Side-chain swaps in a minibinder for a Bacteroidota host attachment protein

The starting design is an 89-residue minibinder that lays its four strands against a host attachment protein from Bacteroidota. All structures and binding outcomes here are computer predictions, not measurements.

Target sequence: MRKRVGIWLDFNEANIIELGAGGKKDVKITTVPSGIEHYHPKGGARSKTPYGPMDQMSEKTYLERRKAQEKAYFKKLMEAVKDADDLFIFGPAEAREGLEKAIRANNNFRPRLWGSERVDYITQNQKVAKVRDFFSERNIF

Starting binder: MVDFKKLGEKIKEYLEKKEGVEKIKIITDDFMLYVGVKLSKDKNEEDVEEFAQELISKFLKDEDVVVKYYHDKENGSYVLELFIFEKDN

Computed backbone of the complex, before any changes:
């Protein structure tokens, strides 16, 4: 039996949705926080933290740190689903495209990537339905 | 840009004439080209690997694509699966 997994993600969190064999109600959902810090430019009236590293960081240093955090986030997601047989990823464009690129660049990532689809913010139930519907049309021999 | 529909049709035509191919499944969309092939029971794992390399050499090595392929034994027969994507950049 193929292990079929969908990932909805943005840059705040991902929902890993594993389909079970027992029909509509047999799903497992795991939420993975991104761990990505938000940039607060120095001198902004919105900063509430007196001396955080992110508040005093140059834009160049922030962008480098952000890219490392994004890479770590995608690596964490790929590790979390490494034993899946079939994978579908969906969500807002930037996070989804980043994960797609990370997957394509890794020759050792074994799950079969069936699709990558832009979807904005939807409910948890809608995410589950999307994953179920996506795989219902992808039968193998 | 790679025309997955045309490429998939070319591969399907070849597979329909190939000895030892029992079933063919082609799925084409903007994201990727999927090629699934069920082989006859007399084919072993070495045969499957040679077949995968033959398909890559004939149809894919000169295309601007990345290929990931898998083979598993299902119900006594090997099933070969190719996932074909455009090269990034």
């Amino acid at each position: 039996m193929r292990k079929r997994v969908g990932i909805w993600l943005d840059f705040n969190e991902a929902n890993i949705i594993e389909l079970g064999a027992g029909g509509k109600k047999d799903v497992k959902i795991t939420t993975v926080p991104s761990g990505i810090e938000h940039y607060h430019p120095k001198g902004g009236a919105r900063s509430k933290t007196p001396y955080g590293p992110m508040d005093q960081m140059s834009e160049k240093t922030y962008l480098e740190r952000r890219k490392a955090q994004e890479k770590a986030y995608f690596k964490k997601l790929m590790e979390a689903v490494k034993d899946a047989d079939d994978l579908f990823i969906f969500g807002p464009a930037e996070a989804r495209e980043g994960l797609e690129k990370a997957i394509r660049a890794n020759n050792n990532f074994r799950p079969r990537l069936w699709g990558s689809e832009r979807v904005d913010y939807i409910t948890q139930n809608q995410k589950v339905a999307k994953v179920r519907d996506f795989f219902s049309e992808r039968n193998i021999f | 840009m790679v025309d997955f529909k045309k490429l998939g049709e070319k591969i399907k035509e070849y597979l329909e004439k190939k000895e030892g191919v029992e079933k063919i499944k082609i799925i084409t969309d903007d994201f990727m080209l999927y090629v699934g092939v069920k082989l006859s029971k007399d084919k072993n794992e070495e045969d499957v690997e040679e077949f995968a390399q033959e398909l890559i050499s004939k149809f894919l090595k000169d295309e601007d694509v990345v290929v990931k392929y898998y083979h598993d034994k299902e119900n006594g027969s090997y099933v070969l699966e190719l996932f074909i994507f455009e090269k990034d950049n």

The binder's Phe31, Met32, Tyr34 and Phe83 gather around the target's Trp114. Its third and fourth strands meet the target's Arg104, Arg110 and Arg112, while several side chains surround the target's terminal Phe141. Each variant is made from, and compared with, the best design so far, called the working design. Swaps are always in the binder.

1. The binder's Asp72 forms a salt bridge with the target's Arg112, and its Glu81 pairs with both Arg2 and Arg112. Is the D72N, E81D variant predicted to be a weaker or stronger partner?

Result: Weaker, it appears. Asn72 only grazes those arginines, and Asp81 keeps the Arg112 bridge but loses Arg2. Neutralizing one acid and shortening the other probably loosens the hold on this positive patch, though their shares cannot be separated.

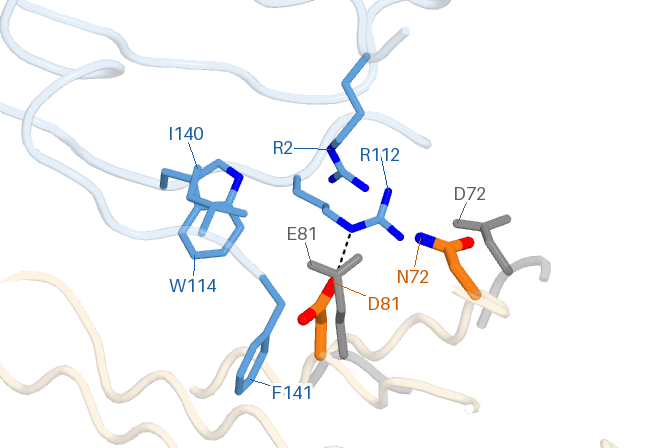
E81D and D72N near the target's Arg2 and Arg112, with old side chains gray, new ones orange and target residues blue. Throughout, dashed lines are the polar contacts of just the one model drawn; the description keeps to bonds found in a majority of the models.

2. The binder's Asn75 sits in a loop and makes no lasting contact with the target. If the binder carried N75K, would its predicted binding get stronger?

Result: No, it is predicted to weaken greatly, and no reliable pose emerges. Added positive charge may suit this arginine-rich site poorly, but the contacts offer no explanation.

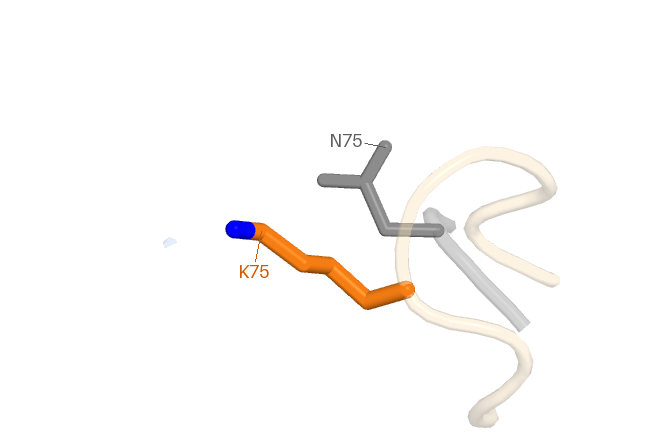
N75K laid onto the earlier design's pose, with no target residue close enough to draw.

3. The binder's Tyr70, on strand 3, hydrogen-bonds to the target backbone at Arg110 and Pro111 and rests against Arg110 and Arg112. Would you expect Y70M to help engage the target?

Result: No, it is predicted to hinder engagement badly. Met70 touches only Arg112. Methionine has neither the hydroxyl nor the flat ring of tyrosine, and both probably help seat this target loop.

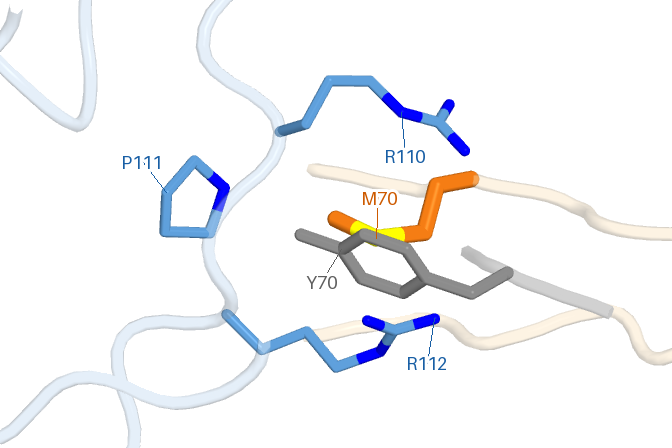
Y70M beside the target's Arg110, Pro111 and Arg112.

4. The binder's Lys38, on strand 2, lies against the target's Phe141, and its loop residue Asp88 touches the target's Lys101. How should K38Q with D88L rank against the working design?

Result: Far below it in predicted binding. Leu88 contacts Lys101 and Arg104, but Gln38 scarcely reaches Phe141. The binder's Lys23 also leaves that ring as its Tyr34 moves in. Disturbed packing around Phe141 may be the cost, although neither swap is tested alone.

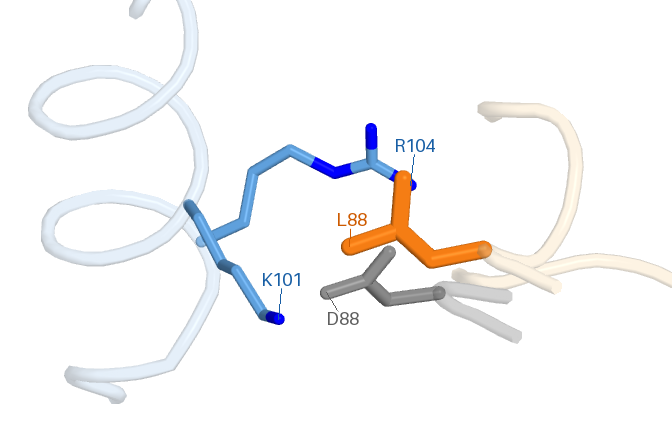
D88L beside the target's Lys101 and Arg104.

5. The binder's Val66, on strand 3, has no regular target contact, while its Asp88 touches the target's Lys101. How do V66R and D88L together alter the interaction?

Result: The predicted interaction is enhanced, and this variant becomes the working design. Arg66 hydrogen-bonds to the target's Asn107 and the backbone of Arg104, while Leu88 lies along Arg104. The binder's Asp64 gains a salt bridge there, though its Lys68 and Tyr70 give up some backbone bonds. Arginine's reach plausibly helps, but the credit belongs to the pair.

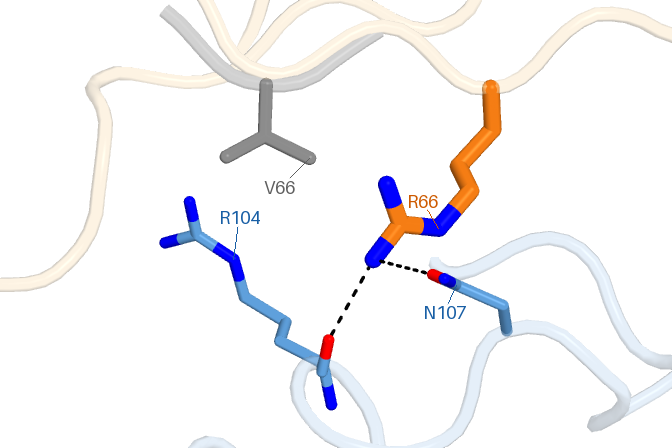
V66R near the target's Arg104 and Asn107, with the old binder laid onto the new pose.

6. The binder's Asp64, on strand 3, now forms a salt bridge with the target's Arg104. Is the D64Q variant predicted to be a weaker or stronger partner?

Result: Stronger, it appears, and D64Q is carried forward. Gln64 hydrogen-bonds to both the side chain and backbone of Arg104, and the binder's Arg66 adds bonds to the target backbone at Ile103 and Asn106. A longer amide that both donates and accepts hydrogen bonds seems to fit this helix end better than a short acid.

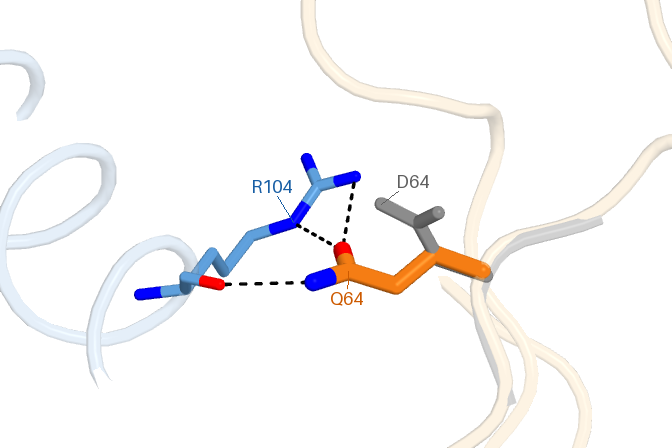
D64Q beside the target's Arg104.

7. In the working design, Asp29 on strand 1 forms a salt bridge with the target's Arg138. If the binder carried D29A, would its predicted binding get stronger?

Result: No, it is expected to weaken sharply. Ala29 holds no contact, the binder's Ile27 leaves the target's Trp114 and Arg138, and its Tyr34 leaves Ile140. Aspartate apparently positions this edge of the sheet so that its neighbours can pack.

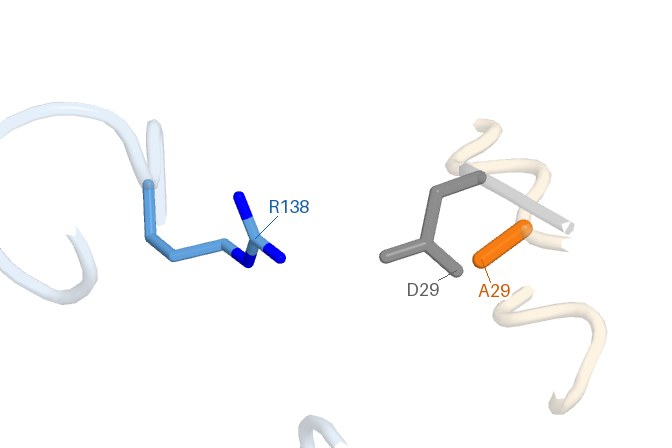
D29A near the target's Arg138.

8. The binder's Arg66 bonds to the target backbone at Ile103, Arg104 and Asn106, and its Leu88 rests on Arg104 and Ala105. Would you expect R66W with L88Y to help engagement?

Result: No, the pair is predicted to hinder it severely. Trp66 nestles against the target's Ile103, Arg112 and Leu113, and Tyr88 hydrogen-bonds to Glu100 and Arg104. These gains probably fail to replace Arg66's backbone bonds, though either swap could be responsible.

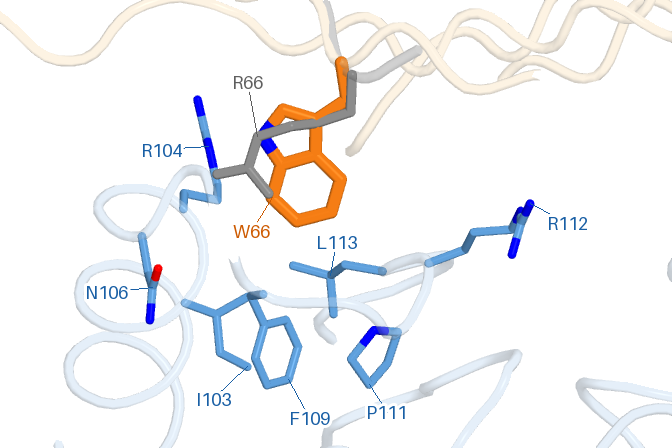
R66W among the target's Ile103, Arg104, Asn106, Arg112 and Leu113.

9. The binder's loop residue Phe31 covers the target's Glu100 and Leu113 through Ser116. Its Lys68, on strand 3, bonds to the backbone of Arg110 and leans on Arg112. How should F31L with K68Y rank against the working design?

Result: About level in predicted binding, so neither swap is kept. Leu31 retains its neighbours except Trp114, while Tyr68 bonds to the Arg110 and Pro111 backbone and touches Arg110 and Arg112. Both swaps may be tolerated, or a gain may offset a loss.

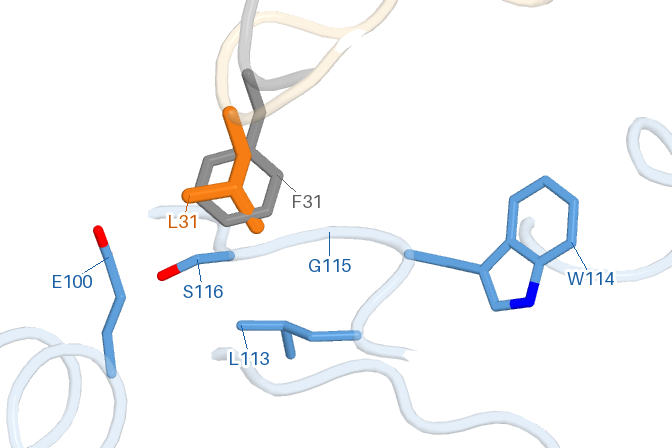
F31L against the target's Glu100, Leu113, Trp114, Gly115 and Ser116.

10. The binder's Glu81, on strand 4, pairs with the target's Arg2 and Arg112. How does E81H alter the interaction?

Result: The predicted interaction is greatly diminished. His81 touches the target's Phe141 instead, and the binder's Gln64 loses its bonds to Arg104. Mostly neutral histidine cannot balance the arginines, so this position likely needs glutamate's charge as well as its reach.

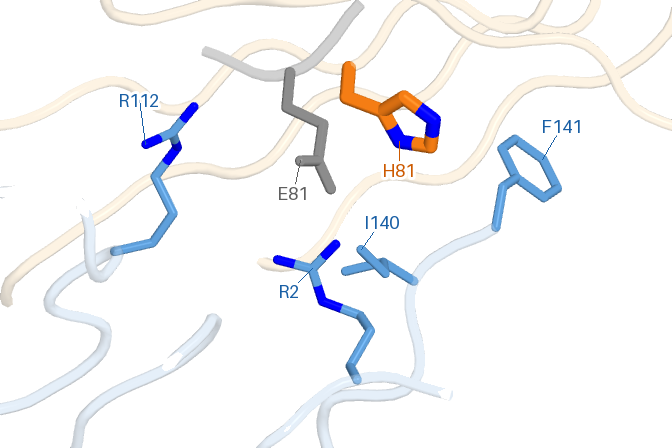
E81H near the target's Arg2, Arg112 and Phe141.

11. The binder's Glu81 bridges the target's Arg2 and Arg112, and its loop residue Glu86 bonds through its own backbone to Arg104. Is the E81L, E86R variant predicted to be a weaker or stronger partner?

Result: Much weaker, it appears, with no trustworthy pose. Removing acids and adding an arginine plausibly works against this positive surface. That agrees with E81H, but does not isolate the effect of E86R.

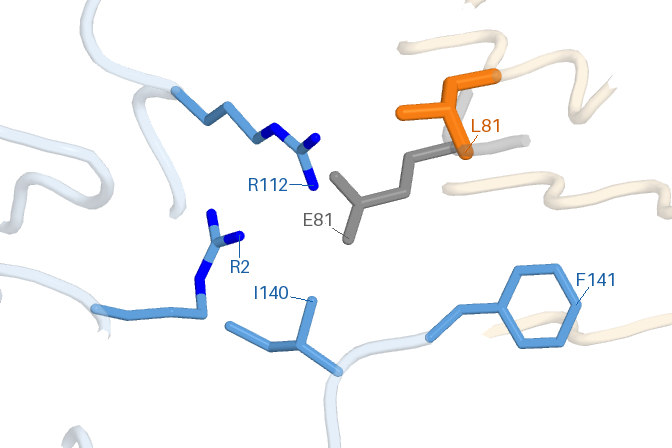
E81L near the target's Arg2 and Arg112.

12. The binder's Lys68 bonds to the target backbone at Arg110 and lies against Arg112. If the binder carried K68R, would its predicted binding get stronger?

Result: No, it is expected to stay about the same, and Lys68 remains. Arg68 adds a bond to the target's Phe109 backbone and packing with Arg110, but brings its positive charge close to that arginine. Repulsion may cancel the gains.

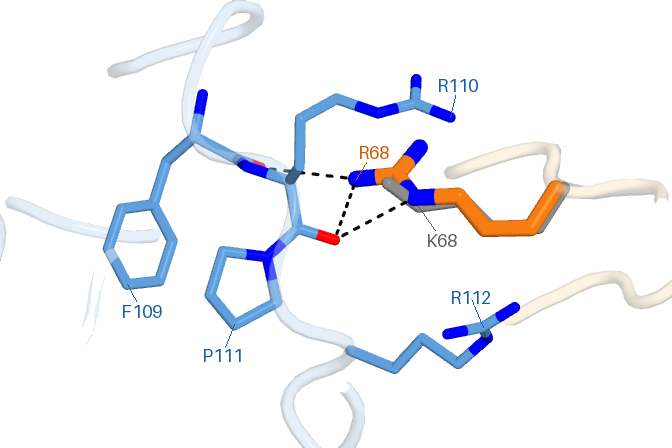
K68R beside the target's Phe109, Arg110 and Arg112.

13. The binder's Phe31 covers the target's strand around Gly115, and its Glu81 pairs with Arg2 and Arg112. Would you expect F31L with E81D to help engagement?

Result: No, it is predicted to hinder engagement badly, and the pose becomes uncertain. F31L was tolerated alongside K68Y, whereas every variant altering Glu81 has fallen behind. The shortened acid is the likelier cause, though the swaps may compound each other.

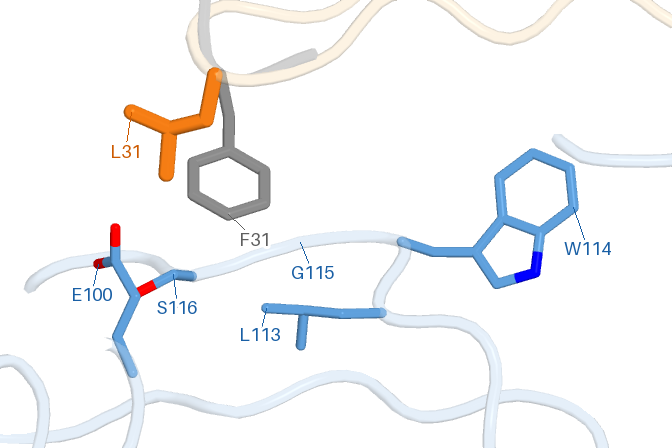
F31L laid onto the earlier design's pose, near the target's Glu100 and Leu113 through Ser116.

14. The binder's Asp29 pairs with the target's Arg138. How should D29E rank against the working design?

Result: Far below it in predicted binding. Glu29 keeps the salt bridge, yet the binder's Ile27 and Tyr34 lose the same contacts as with D29A. Charge alone seems insufficient: aspartate's shorter length probably sets the spacing for nearby packing.

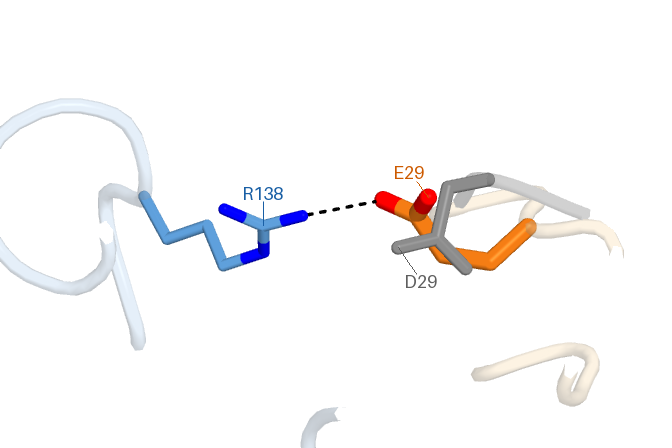
D29E beside the target's Arg138.

15. The binder's Lys25, on strand 1, hydrogen-bonds to the target backbone at Asn139 and rests on Phe141. How does K25E alter the interaction?

Result: The predicted interaction is greatly diminished. Glu25 still touches Phe141 but loses the hydrogen bond. The binder's Ile27 also loses its packing, and its Glu81 parts from Arg2. Glutamate cannot donate to a backbone carbonyl and may be repelled by the target's terminal carboxylate.

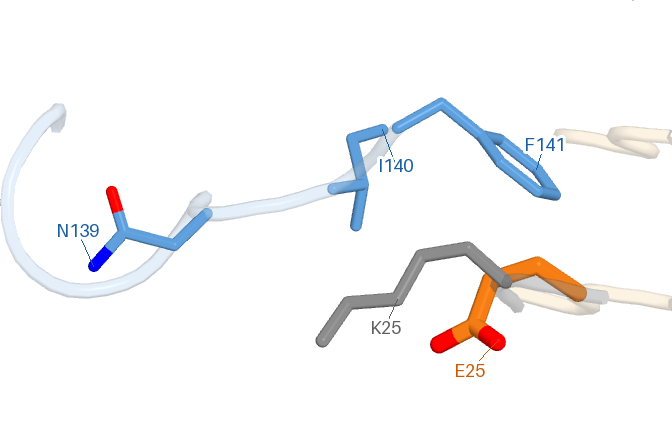
K25E beside the target's Asn139, Ile140 and Phe141.

16. The binder's Phe85, on strand 4, lies against the target's Arg104. Is the F85L variant predicted to be a weaker or stronger partner?

Result: Much weaker, it appears. Leu85 contacts the target's Leu113 instead. The binder's Arg66 gains backbone bonds from Phe109 through Pro111, but its Asp29 loses Arg138 and its Phe31 loses Glu100 and Trp114. The ring's contact with Arg104 probably helps keep the whole sheet aligned.

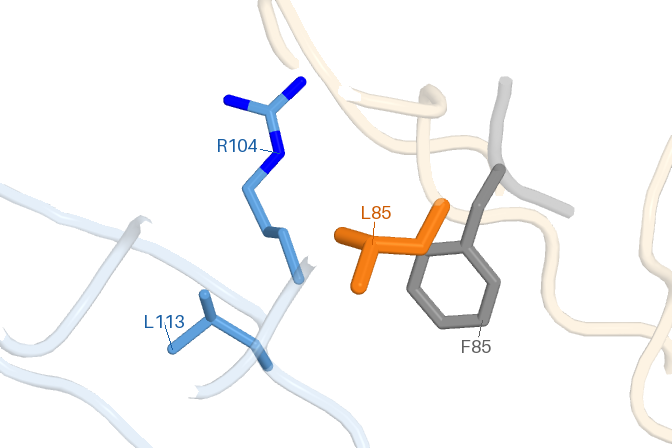
F85L near the target's Arg104 and Leu113, with the old binder laid onto the new pose.

The best design is variant 6, carrying D64Q, V66R and D88L. Its modelled interface is confident, and its predicted binding ranks far above that of the start.

Final binder: MVDFKKLGEKIKEYLEKKEGVEKIKIITDDFMLYVGVKLSKDKNEEDVEEFAQELISKFLKDEQVRVKYYHDKENGSYVLELFIFEKLN

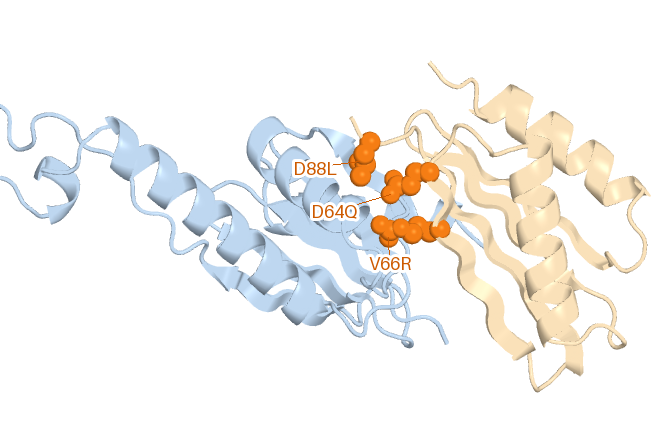
The whole final complex, with the target pale blue, the binder pale orange and the changed side chains as orange spheres.

For this target, the predictions favor acids of the right length facing its arginines: glutamate at binder position 81 for Arg2 and Arg112, and aspartate at 29 for Arg138. Around the target's Arg104, they favor long hydrogen-bond donors, Gln64 and Arg66, together with the Phe85 ring and Leu88, whose separate contribution is unknown. The binder's Ile27, Phe31, Met32, Tyr34 and Phe83 supply nonpolar cover for Trp114, while its Lys25 and Lys38 meet the target's tail. Position 68 seems to accept other long side chains able to bond to the target backbone.

The predictions argue against resizing or neutralizing the key acids, placing an acid at 25 or lysine at 75, and giving up the ring at 85. Tyr70 also looks worth keeping, although it has no steady contact in the final pose. Large aromatics at both 66 and 88 are disfavored despite the new contacts they make.